# Designing a minibinder against an AlpA family phage regulatory protein

Our target is an AlpA family phage regulatory protein, or possibly one domain of it.

Target sequence: MSDKTFSPPSEELRTKLLARSGQCERLVRESDRRAITGVSRTQWWTLERKRAAPARLKLGCNSVAWRLSDLLAWIEQQGA

We start from a 92-residue minibinder: HQNISDFLSASEMYRFVDRAIDRLIAMEDRGTPLTGQNVYAALTRVARELGLEGIIGAMLREMREQGRDTEEELIAFINRVEREADELARQQ

Modelled complex:
Amino acid sequence: MSDKTFSPPSEELRTKLLARSGQCERLVRESDRRAITGVSRTQWWTLERKRAAPARLKLGCNSVAWRLSDLLAWIEQQGA
Amino acid sequence: HQNISDFLSASEMYRFVDRAIDRLIAMEDRGTPLTGQNVYAALTRVARELGLEGIIGAMLREMREQGRDTEEELIAFINRVEREADELARQQ
């Protein structure tokens, strides 16, 4: 797993990654985040603390999510 | 050394992990530093709130008595609980 700092992708790259996955942009909650990335909750949180994973979005009232395109970009970075 | 999964269900272990991580994130969001002392107190409180004091609380106290209650060690403990929950869930 790369500990490289995660930089948000351009909107052009987001569009490409979403199209390649056959999906539309959406907010992803923790259970789907784990299914998509294959990374346990504790380890994902550790990556976030190092800025090696996409920053979570706060939806209010202790709700968090990630943009799907951020997760896809993160996965692409692991493959590079 | 005994597995945590000898005493807790996967569901109980996941509830602890989820609540612990949520609480630590909330502490960081409020500007509370994650020291060994603050993390220990948070995990102990989570264990009590979930009725897991007899197992998780006891393990945390043992860690503190052994001097293994730094932030790093306590986060590693959360990771261990998650790993054992994953293993138990895979067996079922």

On the target's side of the site, helices display an aromatic W45, polar T42 and Q43, and basic R34, R41 and R49, with K58 on a strand. The binder meets them mainly with helices 1 and 4.

Every structure and outcome here is computed, and none comes from an experiment. Each step modifies the best design so far, which we call the baseline, and is compared with it.

## E71A

We begin in binder helix 4, where E71 forms a salt bridge with the target's R49. Replacing it with alanine is predicted to be neutral. A71 makes no steady target contact, so the bridge appears dispensable. We keep glutamate.

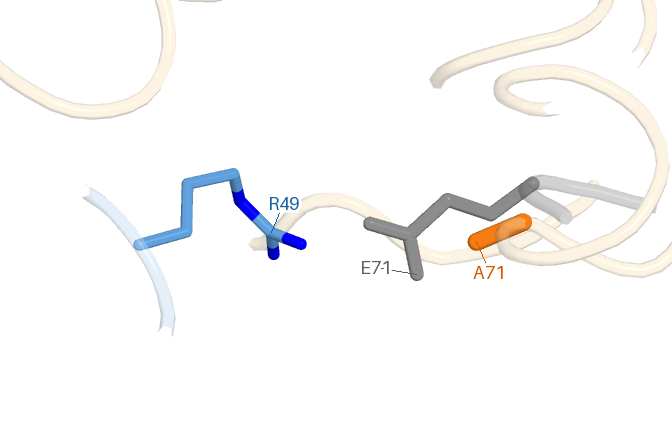
E71A near the target's R49, with the old side chain gray, the new one orange and target residues blue. Each close-up shows one of several predicted models, with close polar atoms joined by dashes; a bond that most other predictions lack is treated as absent in the text.

## E71Y

Now the same glutamate, bridged to target R49, becomes tyrosine. Again the calculation shows no preference. Y71 hydrogen-bonds to R49, but the position seems tolerant of very different side chains, and the baseline stands.

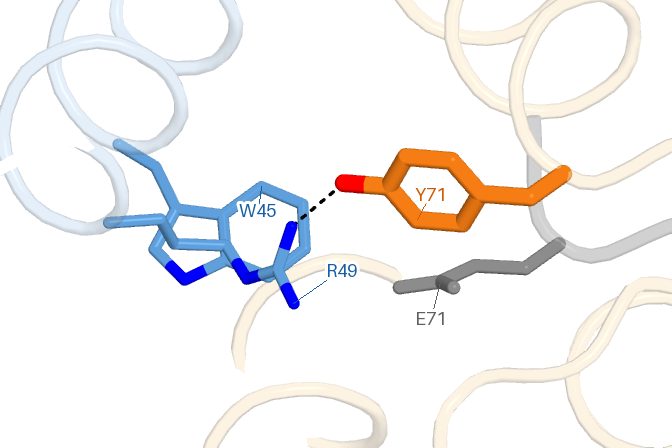
E71Y with target residues W45 and R49.

## N79D

Further along helix 4, N79 rests against the target's T42. The aspartate variant is expected to be a stronger binder. D79 still touches T42 and now also packs against and hydrogen-bonds to target Q43. A carboxylate is a good hydrogen-bond acceptor and may suit this generally basic surface. We carry N79D forward.

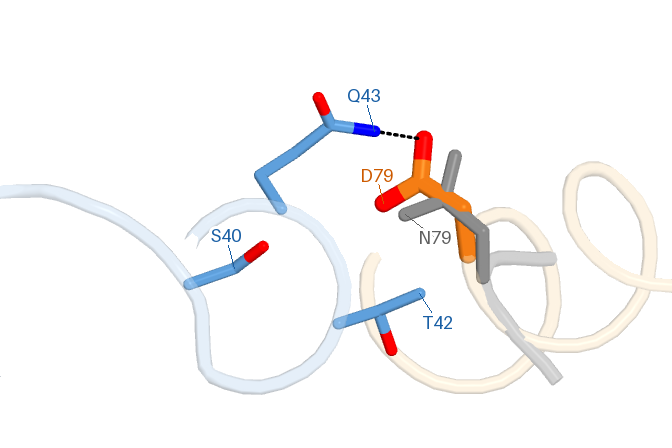
N79D with the target's S40, T42 and Q43.

## I25P

In helix 1, I25 lies against the target's W45. Proline here is predicted to be neutral. It retains the W45 contact, although the binder's E28 loses its bridge to target R49. Proline often strains a helix, yet no net cost appears. Isoleucine stays.

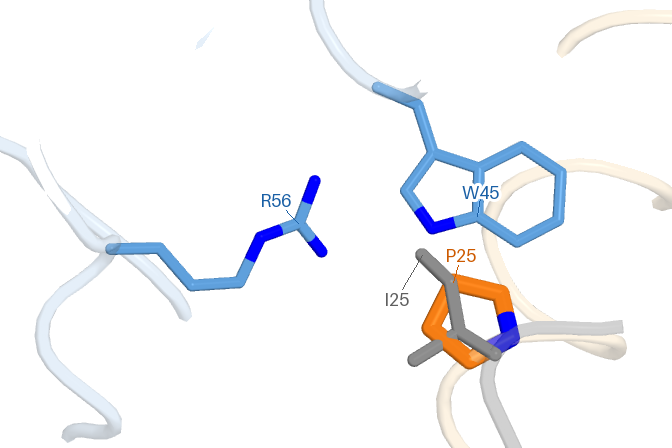
I25P beside target residues W45 and R56.

## I21M

One turn earlier, I21 sits against target R41, T42 and W45. Methionine is disfavored by the calculation. It touches the same residues, and the binder's E28 even gains packing on W45, so the contacts offer no explanation. Perhaps compact, branched isoleucine fits better than a long, flexible chain.

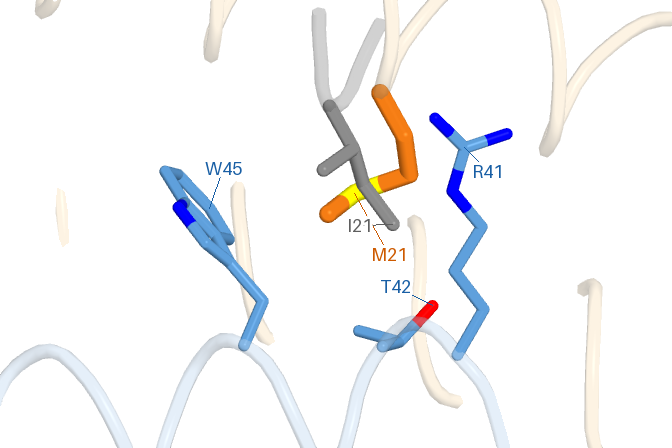
I21M among the target's R41, T42 and W45.

## S5F

S5, in a binder loop, has no steady contact with the target. Changing it to phenylalanine is predicted to be deleterious. F5 makes no steady contact either, leaving the result unexplained by the interface.

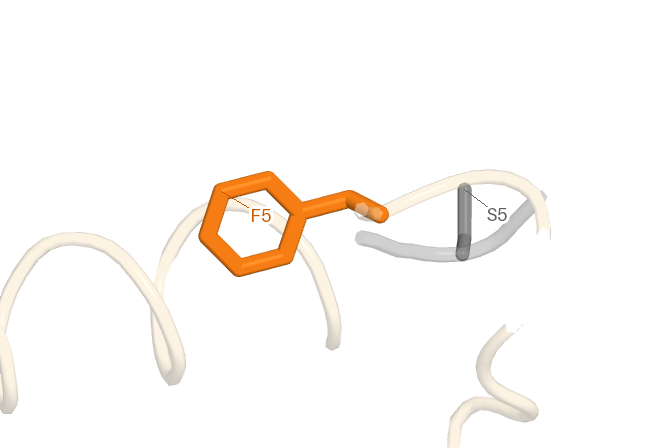
S5F, with no target residue near enough to draw.

## D18T

Back in helix 1, D18 forms a salt bridge with the target's R41. With threonine, predicted binding is about the same. T18 packs against R41 instead, suggesting that negative charge is optional here. The baseline is unchanged.

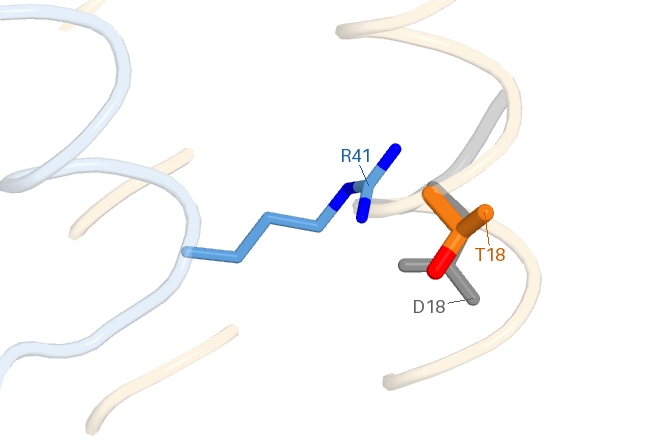
D18T next to target R41.

## D79Y

D79 touches target T42 and Q43 and hydrogen-bonds to Q43. The tyrosine variant is expected to be a weaker binder. Y79 touches both but lacks the hydrogen bond, while the binder's E82 gains packing on T42 and loses its bridge to target R34. The bulky ring may disturb this polar cluster, so we retain aspartate.

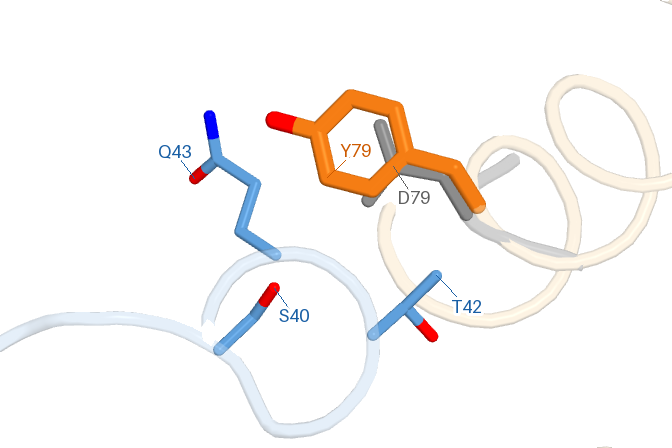
D79Y with target residues S40, T42 and Q43.

## E28D and D86Y

These replacements come together: E28 in helix 1 bridges to target R49, and D86 in helix 4 to target R34. The calculation disfavors the pair. D28 has no steady contact, Y86 only grazes R34, and the binder's E82 loses a hydrogen bond to target S40. Losing the bridges probably hurts, but we cannot apportion the cost.

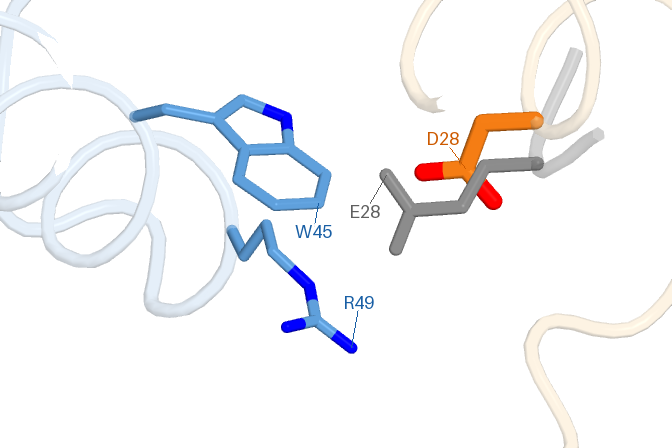
E28D near the target's W45 and R49.

## E28N

Here only E28, with its bridge to target R49, changes. Asparagine is predicted to be deleterious. Like aspartate, it makes no steady contact. Both are shorter than glutamate, and aspartate loses the bridge despite its charge, so reach probably matters.

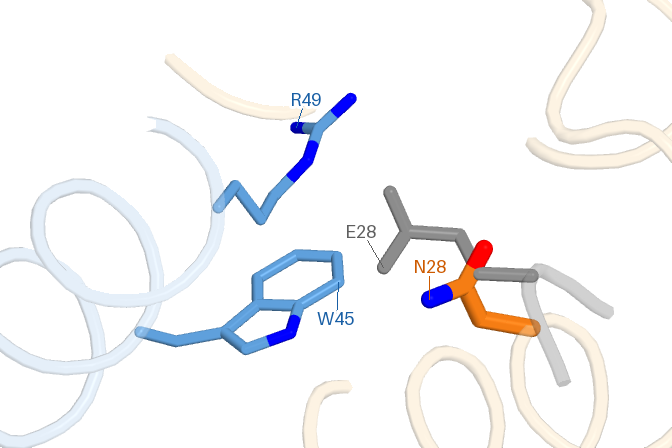
E28N with target W45 and R49.

## I25R

We return to I25, packed against target W45, and try arginine. This design is expected to be a far stronger binder.

R25 keeps the W45 contact, adds packing against the target's R56, V64 and W66, and forms salt bridges with its E30 and E48. It also makes a backbone hydrogen bond with R56. Meanwhile, the binder's E28 and D29 gain bridges to R56, and E28 packs on W45.

Arginine's long stem can lie along nonpolar surfaces while its charged tip reaches acidic partners. That apparently outweighs the nearby positive charges of target R41 and R56. I25R joins the baseline.

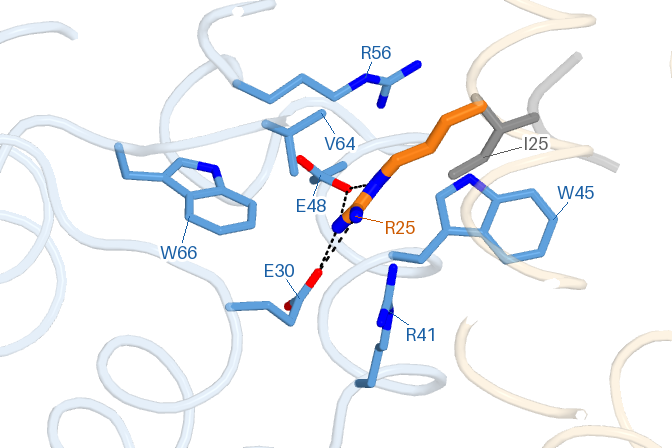
I25R amid the target's E30, R41, W45, E48, R56, V64 and W66.

## I4A and D18N

I4, in a loop, has no steady target contact, while D18 meets target R41 through packing, a salt bridge and a backbone hydrogen bond. Together, the replacements are predicted to be neutral. A4 likewise has no steady contact, N18 packs against and hydrogen-bonds to R41, and the binder's I21 gains contact with target T42. Charge at 18 again seems optional. Neither is kept.

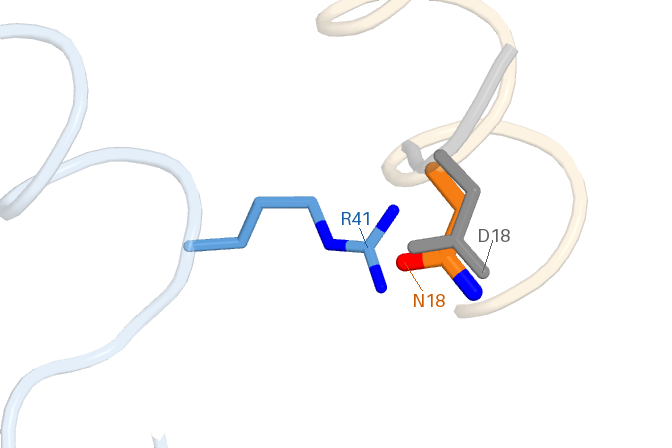
D18N beside the target's R41.

## I21L and R25D

I21 touches target R41 and W45, and R25 bridges to E30 and E48 while packing around W45. With both replaced, we expect a weaker binder. L21 keeps its neighbors and adds T42. D25 hydrogen-bonds to W45 and bridges to R56 but loses arginine's other partners, and the binder's E28 loses both W45 and R56. Position 25 is the likelier cause, though leucine is not tested alone.

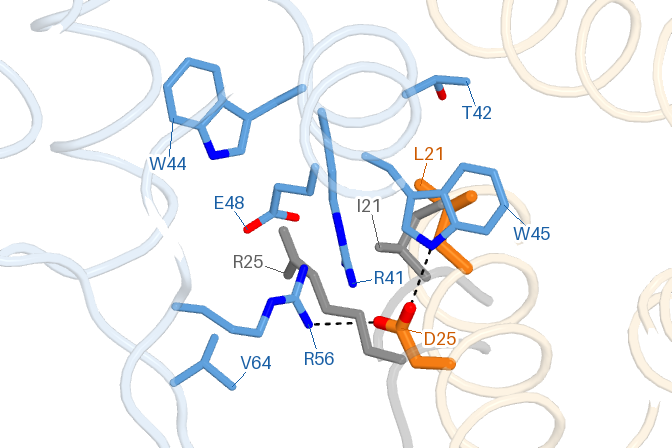
R25D and I21L with target R41, T42, W44, W45, E48, R56 and V64.

## I21F

Next, I21 alone, lying against target R41 and W45, becomes phenylalanine. The calculation strongly disfavors it. F21 adds contact with T42, but the binder's R25 comes off W45, and E28 loses its hydrogen bond to W45 and bridge to R56. The ring probably crowds its neighbors, consistent with a spot sized for isoleucine.

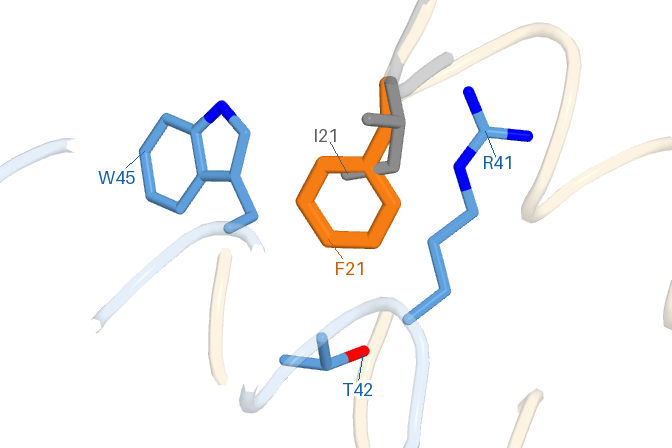
I21F against the target's R41, T42 and W45.

## S5F and R25Q

S5 has no steady target contact, whereas R25 reaches target E30, E48 and the surface around W45. This combination is predicted to be highly deleterious. F5 stays off the target, and Q25 touches only R56. The binder's I21 gains T42, but E28 loses W45 and R56. Glutamine's shorter, uncharged chain plausibly contributes, although S5F was already disfavored alone.

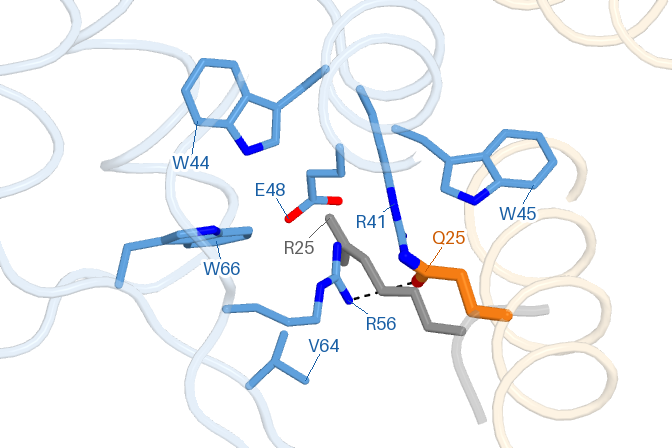
R25Q with target R41, W44, W45, E48, R56, V64 and W66.

## D18Q and D22T

Both of these helix 1 aspartates form salt bridges with target R41. The double replacement is predicted to be beneficial. Q18 packs against R41, T22 meets the target's loop residue N62, and the binder's I21 gains contact with T42. Better packing may compensate for the lost bridges, but neither replacement is isolated. Both enter the baseline.

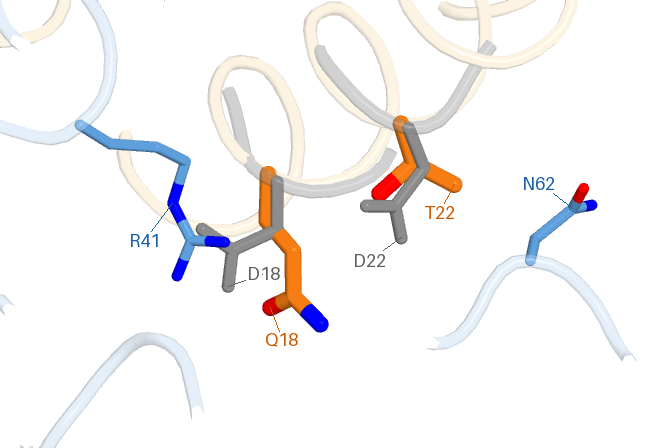
D18Q and D22T with the target's R41 and N62.

## R25D

Now R25, still bridged to target E30 and E48 and packed around W45, is the only residue changed. Aspartate is expected to give a much weaker binder. D25 hydrogen-bonds to W45 and bridges to R56, but arginine's bridges and packing vanish. The binder's Q18 also loses R41, and E28 loses W45. A short acid apparently cannot span this site.

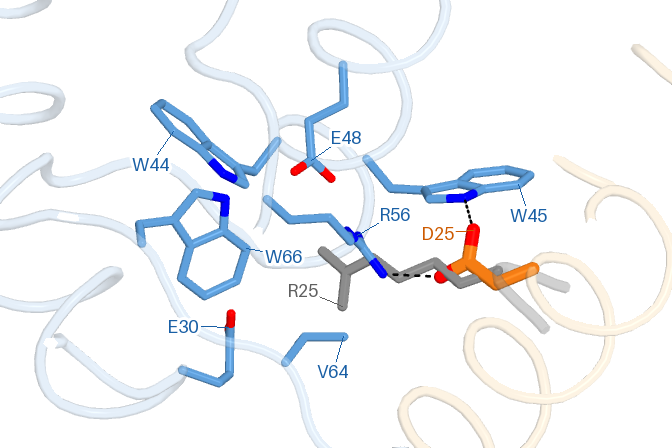
R25D among target E30, W44, W45, E48, R56, V64 and W66.

## A26I

A26, in helix 1, only brushes the target's N62. Isoleucine is predicted to be neutral. It packs against N62, but extra nonpolar bulk beside a polar loop residue seems to offer little. Alanine stays.

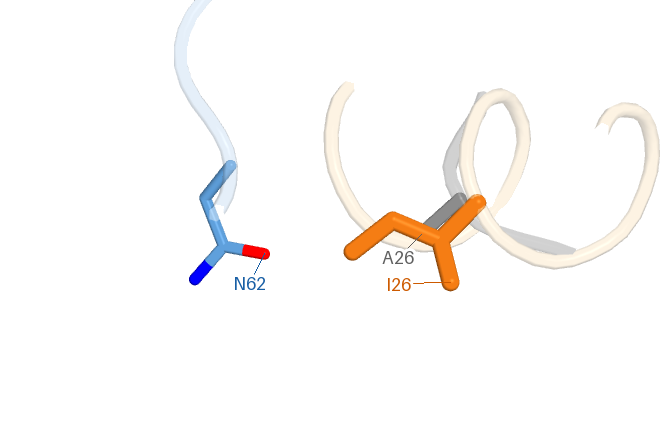
A26I next to target N62.

## What this target wants

The best design carries D18Q, D22T, I25R and N79D. It has a confidently modelled interface and is expected to be a far stronger binder than our starting point.

Final sequence: HQNISDFLSASEMYRFVQRAITRLRAMEDRGTPLTGQNVYAALTRVARELGLEGIIGAMLREMREQGRDTEEELIAFIDRVEREADELARQQ

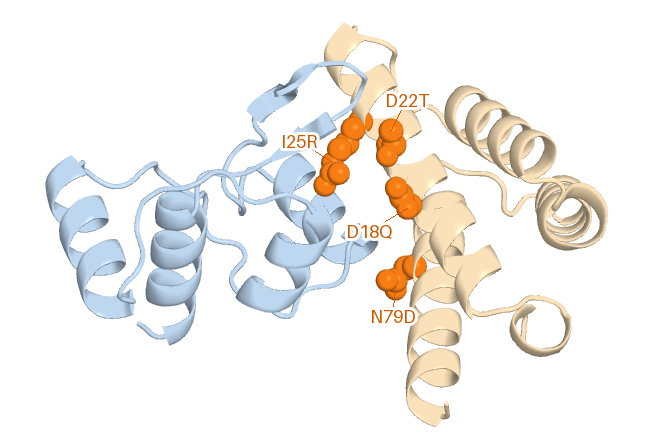
The final complex, with the target pale blue, the binder pale orange and side chains that differ from the start as orange spheres.

Above all, the predictions favor arginine at binder position 25, long enough to pack against the target's W45, V64 and W66 and positively charged to pair with E30 and E48. Beside it, they favor isoleucine at 21 and a full-length glutamate at 28, which reaches target R49 and R56. Binder L24, L34 and I75 also cover W45, though they go untested.

In helix 4, aspartate is favored at 79, although its hydrogen bond to target Q43 is absent from the final model. Binder E82 and D86 engage target R34, but neither is tested alone. Position 71 is tolerant, and neutral Q18 and T22 are favored as a pair, so not every salt bridge needs preserving.

The calculations argue against methionine or phenylalanine at 21, aspartate and probably glutamine at 25, shorter side chains at 28, tyrosine at 79 and phenylalanine at 5.